Target, a MurNAc-LAA domain-containing protein from Lachnospiraceae: MRVYISPSSQTENVGVGSYGTEAARMQQLSNIVVAALRNMGHTVYGGDNSLTLSQRIQASNNTGVDCHVALHSNAGGGTGPEVWYYSTSNNGKRLAQNILAEIEDVSGCPKSRGVKGSTDYAELKQTSAPAVIVEVAFHDNASDVNWIIGHMNEIGQAIANGINAF

Starting binder, a nanobody: EVQLQASGGGLVQPGGSLRLSCAASGITISTYYMSWYRQAPGKQREVVATIFSDGDIDYQDSVEGRFTISRDMAKNTVYLQMNSLKPEDTAVYFCNAYFRIDDSENYWGQGTQVTVSS

Backbone model:
């Protein structure tokens, strides 16, 4: 498959403990996902957060990828992973379910929050390919931060496995 | 212009109840994470309860079972029902609206004082 990987460029979102910024951690995760997908024989586009959100959407659309996967960490005092899809996208929902199921199997995964539909996110609405936003866990939750950092290789492989099953 | 108008604070005895309200204008609360935070003197501001955009709810452990967050979409208002109040719940309570994914937006209301004492 041709896959666009879109790691968060949000430097303003600082996690607790040793997390640093969302942008830094999601770039680290993206490097793992990109490498895993290429090892499986996929063609991967994007994979770095040097572009703005609008530029990543346009690059994805101009390339004509088979799917578009954004990588984020969450905030708001919750715990656990969730994956968003565009509410009317059946293929986006299936991609979200595949990815979340693999993340849930990672050792120590916090209680999953499920797959969720929205019409409010530009990265879901304006991309032409089936698209998801992965919220790996909460960067304002110390337990979640420890899990993300301690299991980042496994989380990256899990995301790649979910994409591979699409 | 985004405004979050918090109200409903006051002085109550231990075991009492209060209901906080946060009326929002300039945003539609269904697209935001809506939270109540509190800050006691000399302490850091801490999240008390959040209702996420999809309706999921999380509580701080110390208030779970006693506090209830809810929202009224028609009134564009978020509530915090506080029951079985304790002296340690004494704080200024803040309403927060957070849109996190595309371009992060983070709005704070004015605080409302809650005092629990005999």
């Amino acid at each position: 498959m041709r896959v666009y990987i879109s790691p968060s460029s949000q430097t303003e979102n600082v996690g607790v403990g040793s997390y640093g910024t969302e942008a830094a951690r999601m770039q680290q995760l993206s490097n793992i996902v990109v490498a895993a997908l290429r090892n499986m024989g996929h063609t991967v586009y994007g994979g770095d957060n040097s572009l703005t959100l609008s530029q990543r959407i346009q690059a994805s659309n101009n390339t004509g990828v088979d799917c578009h996967v954004a990588l984020h960490s969450n905030a708001g005092g919750g715990t656990g992973p969730e994956v968003w899809y565009y509410s009317t996208s059946n293929n986006g929902k299936r991609l979200a379910q595949n990815i979340l199921a693999e993340i849930e199997d990672v050792s120590g995964c916090p209680k999953s929050r499920g797959v969720k539909g929205s019409t409010d996110y530009a990265e879901l609405k304006q991309t032409s390919a089936p698209a998801v936003i992965v919220e790996v866990a909460f960067h304002d939750n110390a337990s979640d931060v420890n899990w993300i950092i301690g299991h980042m290789n496994e989380i990256g492989q899990a995301i790649a496995n979910g994409i591979n099953a699409f | 212009e985004v405004q979050l108008q918090a109200s409903g604070g006051g002085l109550v005895q231990p075991g009492g109840s209060l209901r906080l309200s946060c009326a929002a204008s300039g945003i539609t609360i269904s697209t935001y994470y809506m939270s109540w935070y509190r800050q006691a003197p000399g302490k850091q501001r801490e999240v008390v309860a959040t209702i996420f955009s999809d309706g999921d709810i999380d509580y701080q452990d110390s208030v779970e079972g006693r506090f209830t967050i809810s929202r009224d979409m028609a009134k564009n208002t978020v509530y915090l029902q506080m029951n079985s109040l304790k002296p340690e719940d004494t704080a200024v309570y803040f309403c927060n609206a957070y849109f996190r994914i595309d371009d992060s937006e983070n709005y704070w209301g004015q605080g409302t004082q809650v005092t629990v004492s005999s």

Residues are numbered sequentially along each chain, not by an antibody scheme. The nanobody's CDR2 faces the target's W84, F138 and positively charged R113 and K116. CDR3 reaches Q10, Y121, I133 and E135, while CDR1 meets N74 and D120. All structures and binding effects here are computed, not measured.

## Candidate 1

T31R and Y33L change CDR1, and Y98D changes CDR3. On the target, T31 rests against D120, while Y33 and Y98 hydrogen-bond to N74 and N13. Predicted binding is reduced, so the starting design remains the current lead. R31 gains a salt bridge to D120, but L33 only packs against G76 and D98 has no stable partner. The lost hydrogen bonds may outweigh the gain.

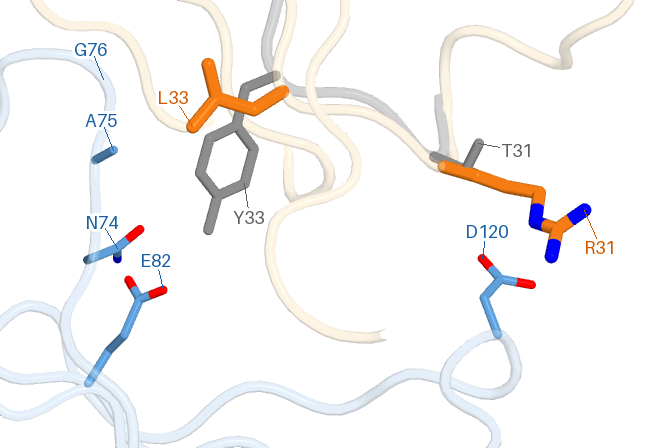
Y33L and T31R near target N74, G76 and D120, with old side chains gray, new ones orange and target residues blue. These views use one predicted model apiece and draw its polar contacts as dashes; the discussion ignores those that don't recur across predictions.

## Candidate 2

F52H alters a CDR2 residue lying against target G76, R113 and F138. In CDR3, Y98L removes the hydrogen bond to target N13, and I101G removes a side chain touching target Y121 and I133. Predicted binding improves, and all three swaps enter the current lead. H52 still meets F138 and hydrogen-bonds to R113, whereas L98 and G101 only graze the target. New polar contacts may help, but no swap can be credited alone.

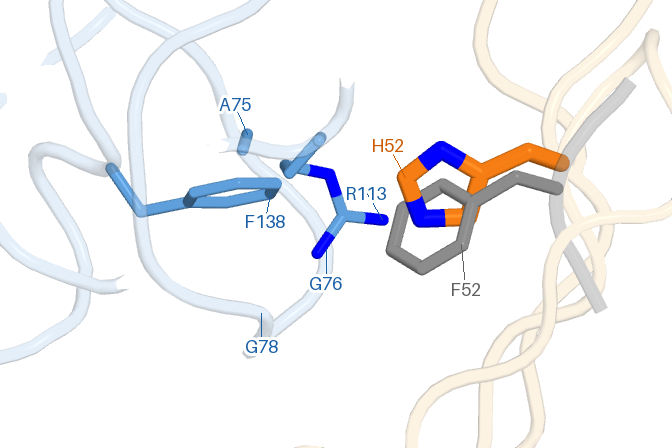
F52H beside target R113 and F138.

## Candidate 3

The swaps are D56P, D102G and S104L. Binder D56 forms salt bridges with target R113 and K116, D102 pairs with target R56 and hydrogen-bonds to S8, S9 and Q10, and S104 also bonds to Q10. By the model, this candidate is far less likely to bind, and it is dropped. No reliable pose emerges, plausibly because both loops lose polar anchors.

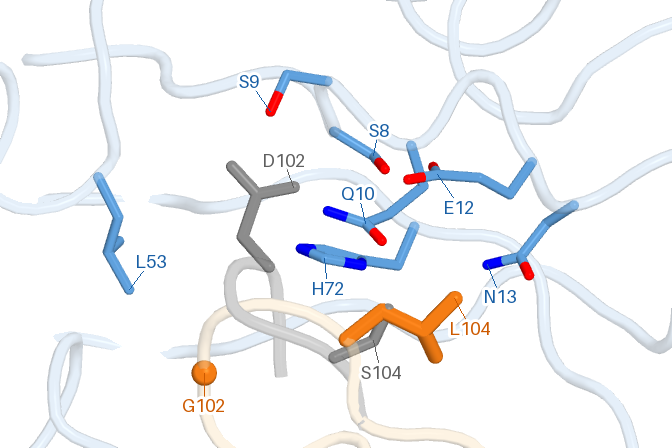
D102G and S104L laid onto the earlier pose, near target S8, S9 and Q10.

## Candidate 4

G101Y adds a large ring where glycine merely brushes target Q10, H72 and Y121. Predicted binding is reduced, and the current lead stands. Y101 packs against target H72, Y121, I133 and E135 and hydrogen-bonds to E135, but binder T31, Y33 and D54 each lose a contact. Fitting the ring may come at the other loops' expense.

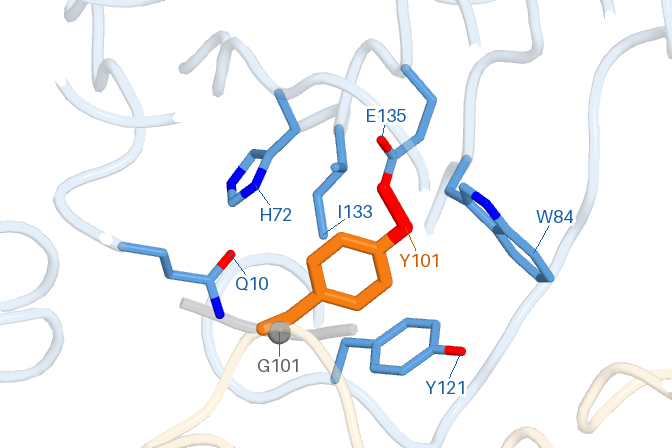
G101Y among target H72, Y121, I133 and E135.

## Candidate 5

Here G101Y joins D58Q and R100S. Binder D58 pairs with target R113, and R100 with target E22 and E135. Predicted binding falls sharply, so none is kept. The model cannot place this nanobody with confidence, and the removal of charge pairs is a likely cause.

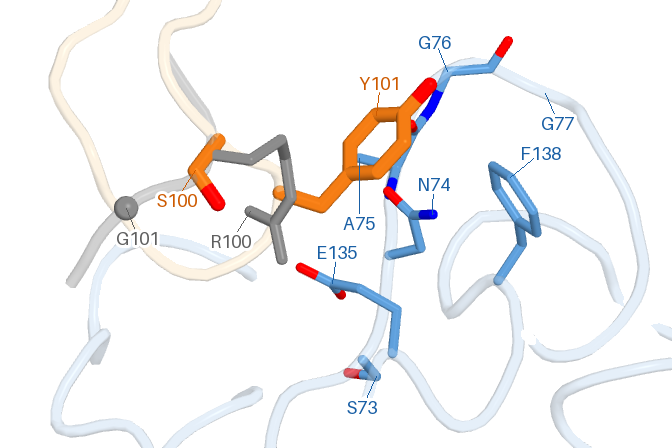
R100S and G101Y laid onto the earlier pose, near target S73, N74 and E135.

## Candidate 6

S53N lengthens a CDR2 serine that hardly reaches target W84 and Y121. The model finds binding more likely, making this the current lead. N53 packs against W84 and hydrogen-bonds to Y121, and binder Y33 regains its bond to target N74. The longer amide seems to span a gap that serine leaves open.

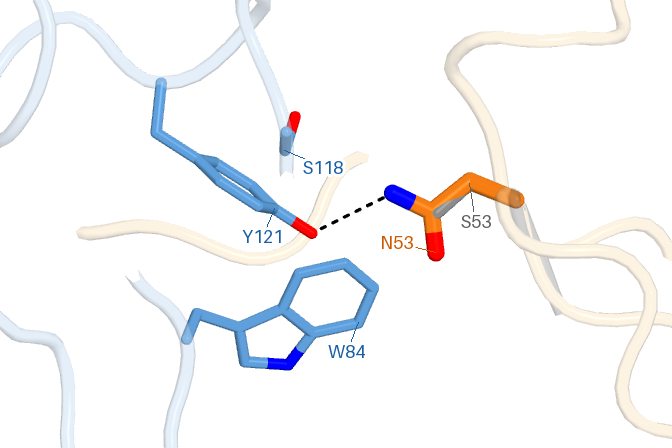
S53N beside target W84 and Y121.

## Candidate 7

Next come Y33T, D54L and F99Y. On the target, Y33 hydrogen-bonds to N74 and E82, D54 lies against W84 and pairs with K116, and F99 rests on D120 and Y121. Predicted binding is greatly reduced, and the swaps are discarded. Y99 finds D120's backbone, but T33 only skims A75, and L54 keeps W84 without the salt bridge. The polar losses probably dominate.

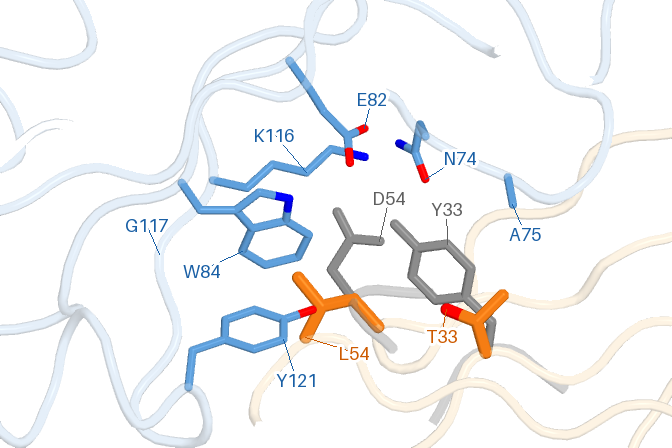
D54L and Y33T near target N74, E82, W84 and K116.

## Candidate 8

D54R reverses the charge of the binder residue paired with target K116. Binding becomes far less likely by the model, and the current lead stays. There is no dependable pose to inspect, but arginine would be expected to repel the lysine that aspartate attracts.

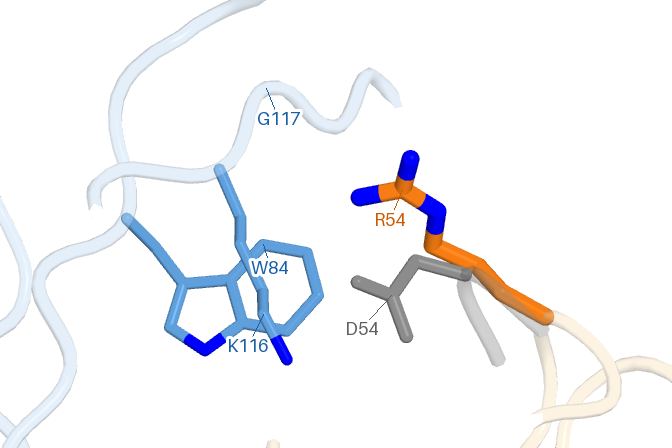
D54R beside target W84 and K116.

## Candidate 9

D54A changes the partner of target K116, L98F enlarges a residue grazing target A75, and R100K alters the partner of target E22 and E135. This set is rejected, with predicted binding much reduced. K100 preserves the salt bridges and F98 makes only faint contact. A54 still touches W84 and K116 but carries no charge, which makes it the likeliest culprit.

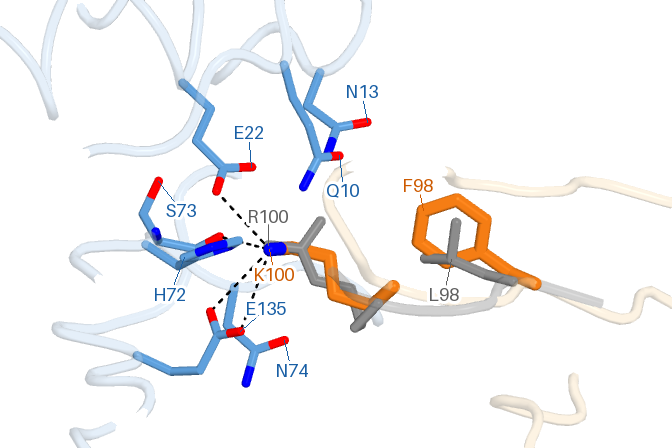
R100K and L98F near target N13, E22 and E135.

## Candidate 10

D54T, D56T and D102S neutralize the binder's aspartates, the first two paired with target K116 and the last with target R56. Predicted binding drops steeply, leaving the current lead in place. The pose is uncertain, suggesting that small hydroxyl side chains cannot replace these charges all at once.

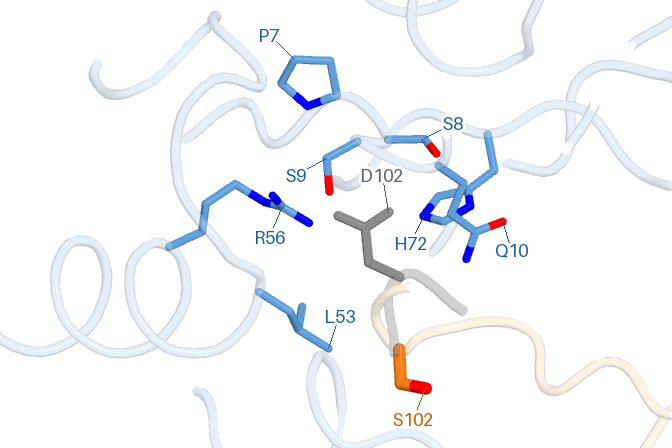
D102S near target S8, S9 and R56.

## Candidate 11

L98W, G101Y and E105R all fall in CDR3. L98 grazes target A75, G101's backbone hydrogen-bonds to target Q10, and E105 has no lasting contact. Predicted binding is improved, and the current lead takes all three. W98 packs against target N13 and A75, Y101 sits as in candidate 4, and binder R100 and D103 gain bonds to Q10. R105 has no stable partner. Since G101Y alone lowered the prediction earlier, its value seems to depend on its surroundings, which now also include binder N53.

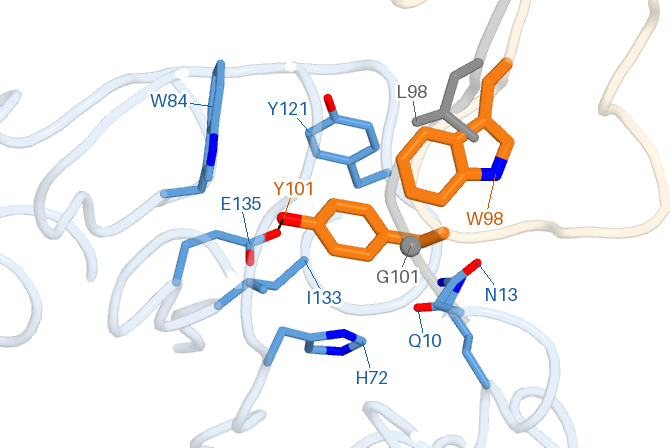
G101Y and L98W near target N13, H72, Y121 and E135.

## Candidate 12

Y101F removes only the hydroxyl that hydrogen-bonds to target E135. The model predicts a large loss of binding, so tyrosine stays. F101 keeps the ring's packing and even adds target W84, but the E135 bond disappears, as do bonds from binder Y33 and R100. The hydroxyl probably helps hold the wider interface in position.

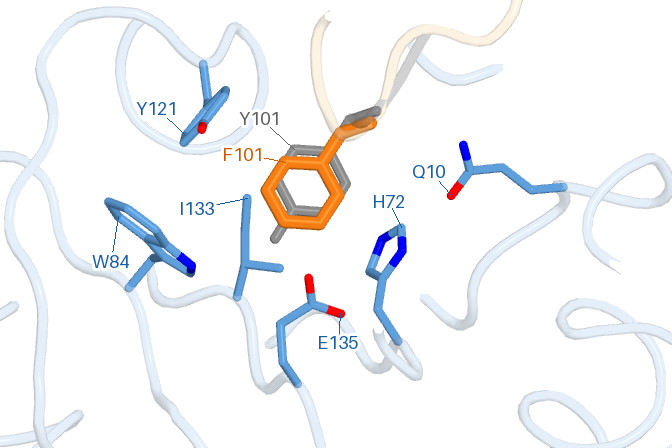
Y101F among target H72, W84, Y121 and E135.

## Candidate 13

This candidate carries D56L, Y59R and F99W. On the target, binder D56 pairs with R113 and K116, Y59 brushes G77, and F99 lies against D120 and Y121. It is less likely to bind, by the model, and is set aside. All three new side chains make only glancing contact. Lost salt bridges and looser packing could each contribute.

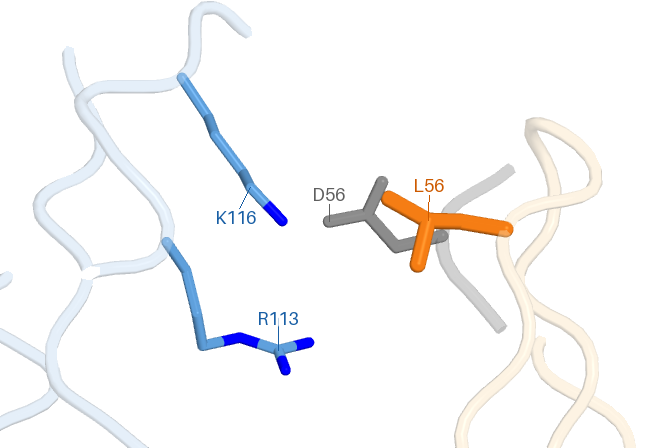
D56L near target R113 and K116.

## Candidate 14

The swaps are N53H, Y101G and D102Q. Binder N53 hydrogen-bonds to target Y121, Y101 nestles among target H72, Y121, I133 and E135, and D102 now scarcely touches target Q10. Predicted binding is strongly reduced, and nothing carries forward. H53 keeps the Y121 bond and Q102 reaches target S9, but G101 offers only a backbone bond to Q10. The missing tyrosine probably matters most, as binder W98 and F99 also lose packing.

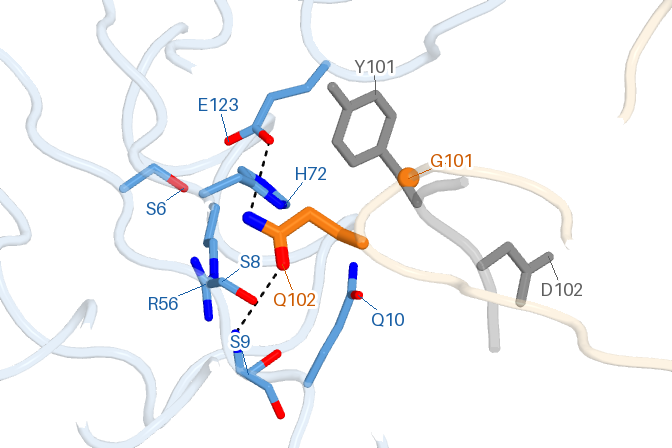
Y101G and D102Q near target S9, Q10 and H72.

## Candidate 15

T50N, N53D and D56W rework CDR2. The old residues meet the target through hydrogen bonds to G76's backbone and Y121, and salt bridges to R113 and K116, respectively. By the model, binding is much less likely, and the current lead holds. No trustworthy pose is found, though a bulky neutral ring seems ill suited to the positive patch.

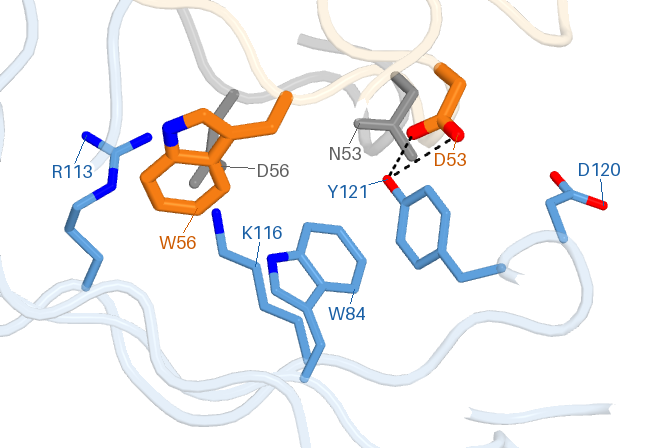
D56W and N53D laid onto the earlier pose, near target R113, K116 and Y121.

## Candidate 16

N53R replaces the hydrogen-bond partner of target Y121, Y59I changes a residue skimming target G77, and Y101F removes the hydroxyl bonded to target E135. Predicted binding suffers heavily, and the set is dropped. Binder R53 gains a salt bridge to target D120, but H52 and D54 lose packing. Given candidate 12, Y101F could account for much of the decline.

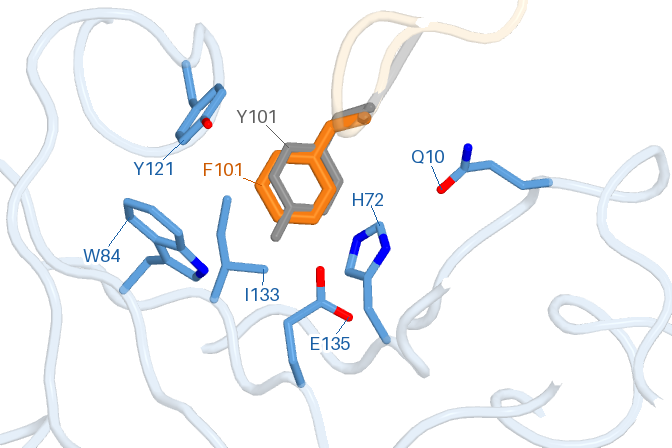
Y101F near target Y121, I133 and E135.

## Candidate 17

D58T, R100Q and D103T each remove a charge. On the target, D58 pairs with R113, R100 pairs with E22 and E135, and D103 hydrogen-bonds to Q10. The current lead is retained, as predicted binding is far lower. T58 and Q100 hydrogen-bond to target G76 and E135, and T103 touches E12. These neutral contacts apparently cannot make up for the salt bridges and Q10 bonds.

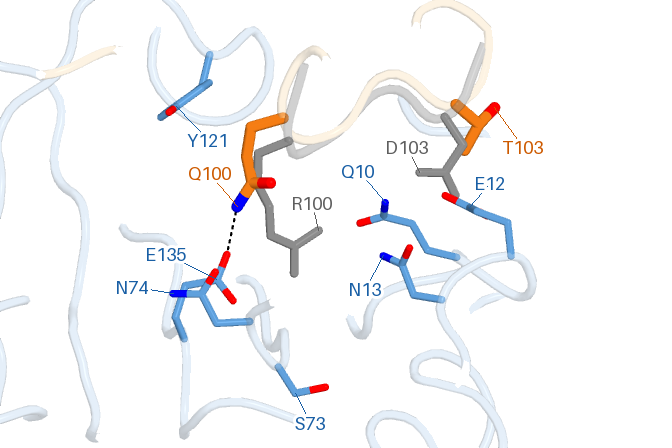
R100Q and D103T near target Q10, E12 and E135.

## Candidate 18

The swaps are T31S, Y33D and F99S. On the target, T31 grazes D120, Y33 hydrogen-bonds to N74, and F99 packs against D120 and Y121. Predicted binding is greatly reduced, so these are not kept. None of the new residues holds a contact, and the nanobody shifts, suggesting that the rings help seat it.

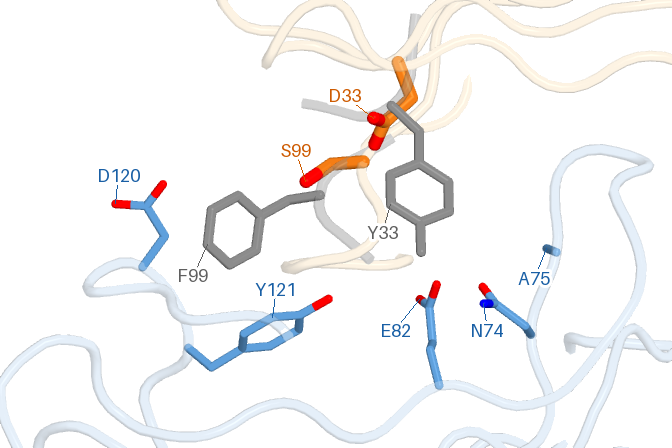
Y33D and F99S near target N74, D120 and Y121.

## What the predictions favor

The best design overall is candidate 11: EVQLQASGGGLVQPGGSLRLSCAASGITISTYYMSWYRQAPGKQREVVATIHNDGDIDYQDSVEGRFTISRDMAKNTVYLQMNSLKPEDTAVYFCNAWFRYDDSRNYWGQGTQVTVSS

It differs from the start by F52H, S53N, Y98W, I101Y and E105R. Its predicted binding is much improved, and the model is confident in its interface.

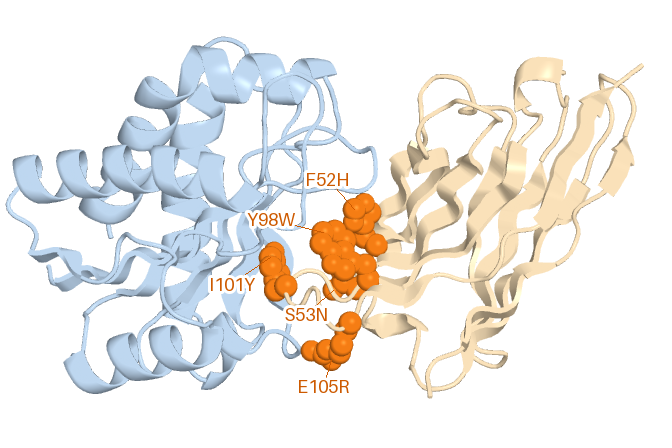
The final complex, with the target pale blue, the binder pale orange and the changed side chains as orange spheres.

The predictions favor matching this target's charges. Binder D54, D56 and D58 face target K116 and R113, while binder R100 reaches target E22 and E135. Of these, only position 54 is tested alone.

They also favor side chains that both pack and hydrogen-bond. Asparagine at binder position 53 reaches target Y121. In the final design, tyrosine at 101 fits among target H72, Y121 and I133 and needs its hydroxyl, apparently for E135, although the same residue is unfavorable in an earlier background. Binder Y33, H52, W98 and F99 supply rings around the site, and T50 and D103 add hydrogen bonds to target G76 and Q10. The evidence for these is weaker because they only change in groups.

The predictions argue against reversing the charge at binder position 54, neutralizing the salt-bridge partners, using phenylalanine at 101, or shrinking the rings at 33 and 99 together. A new contact is a poor guide to predicted binding when it comes with losses elsewhere.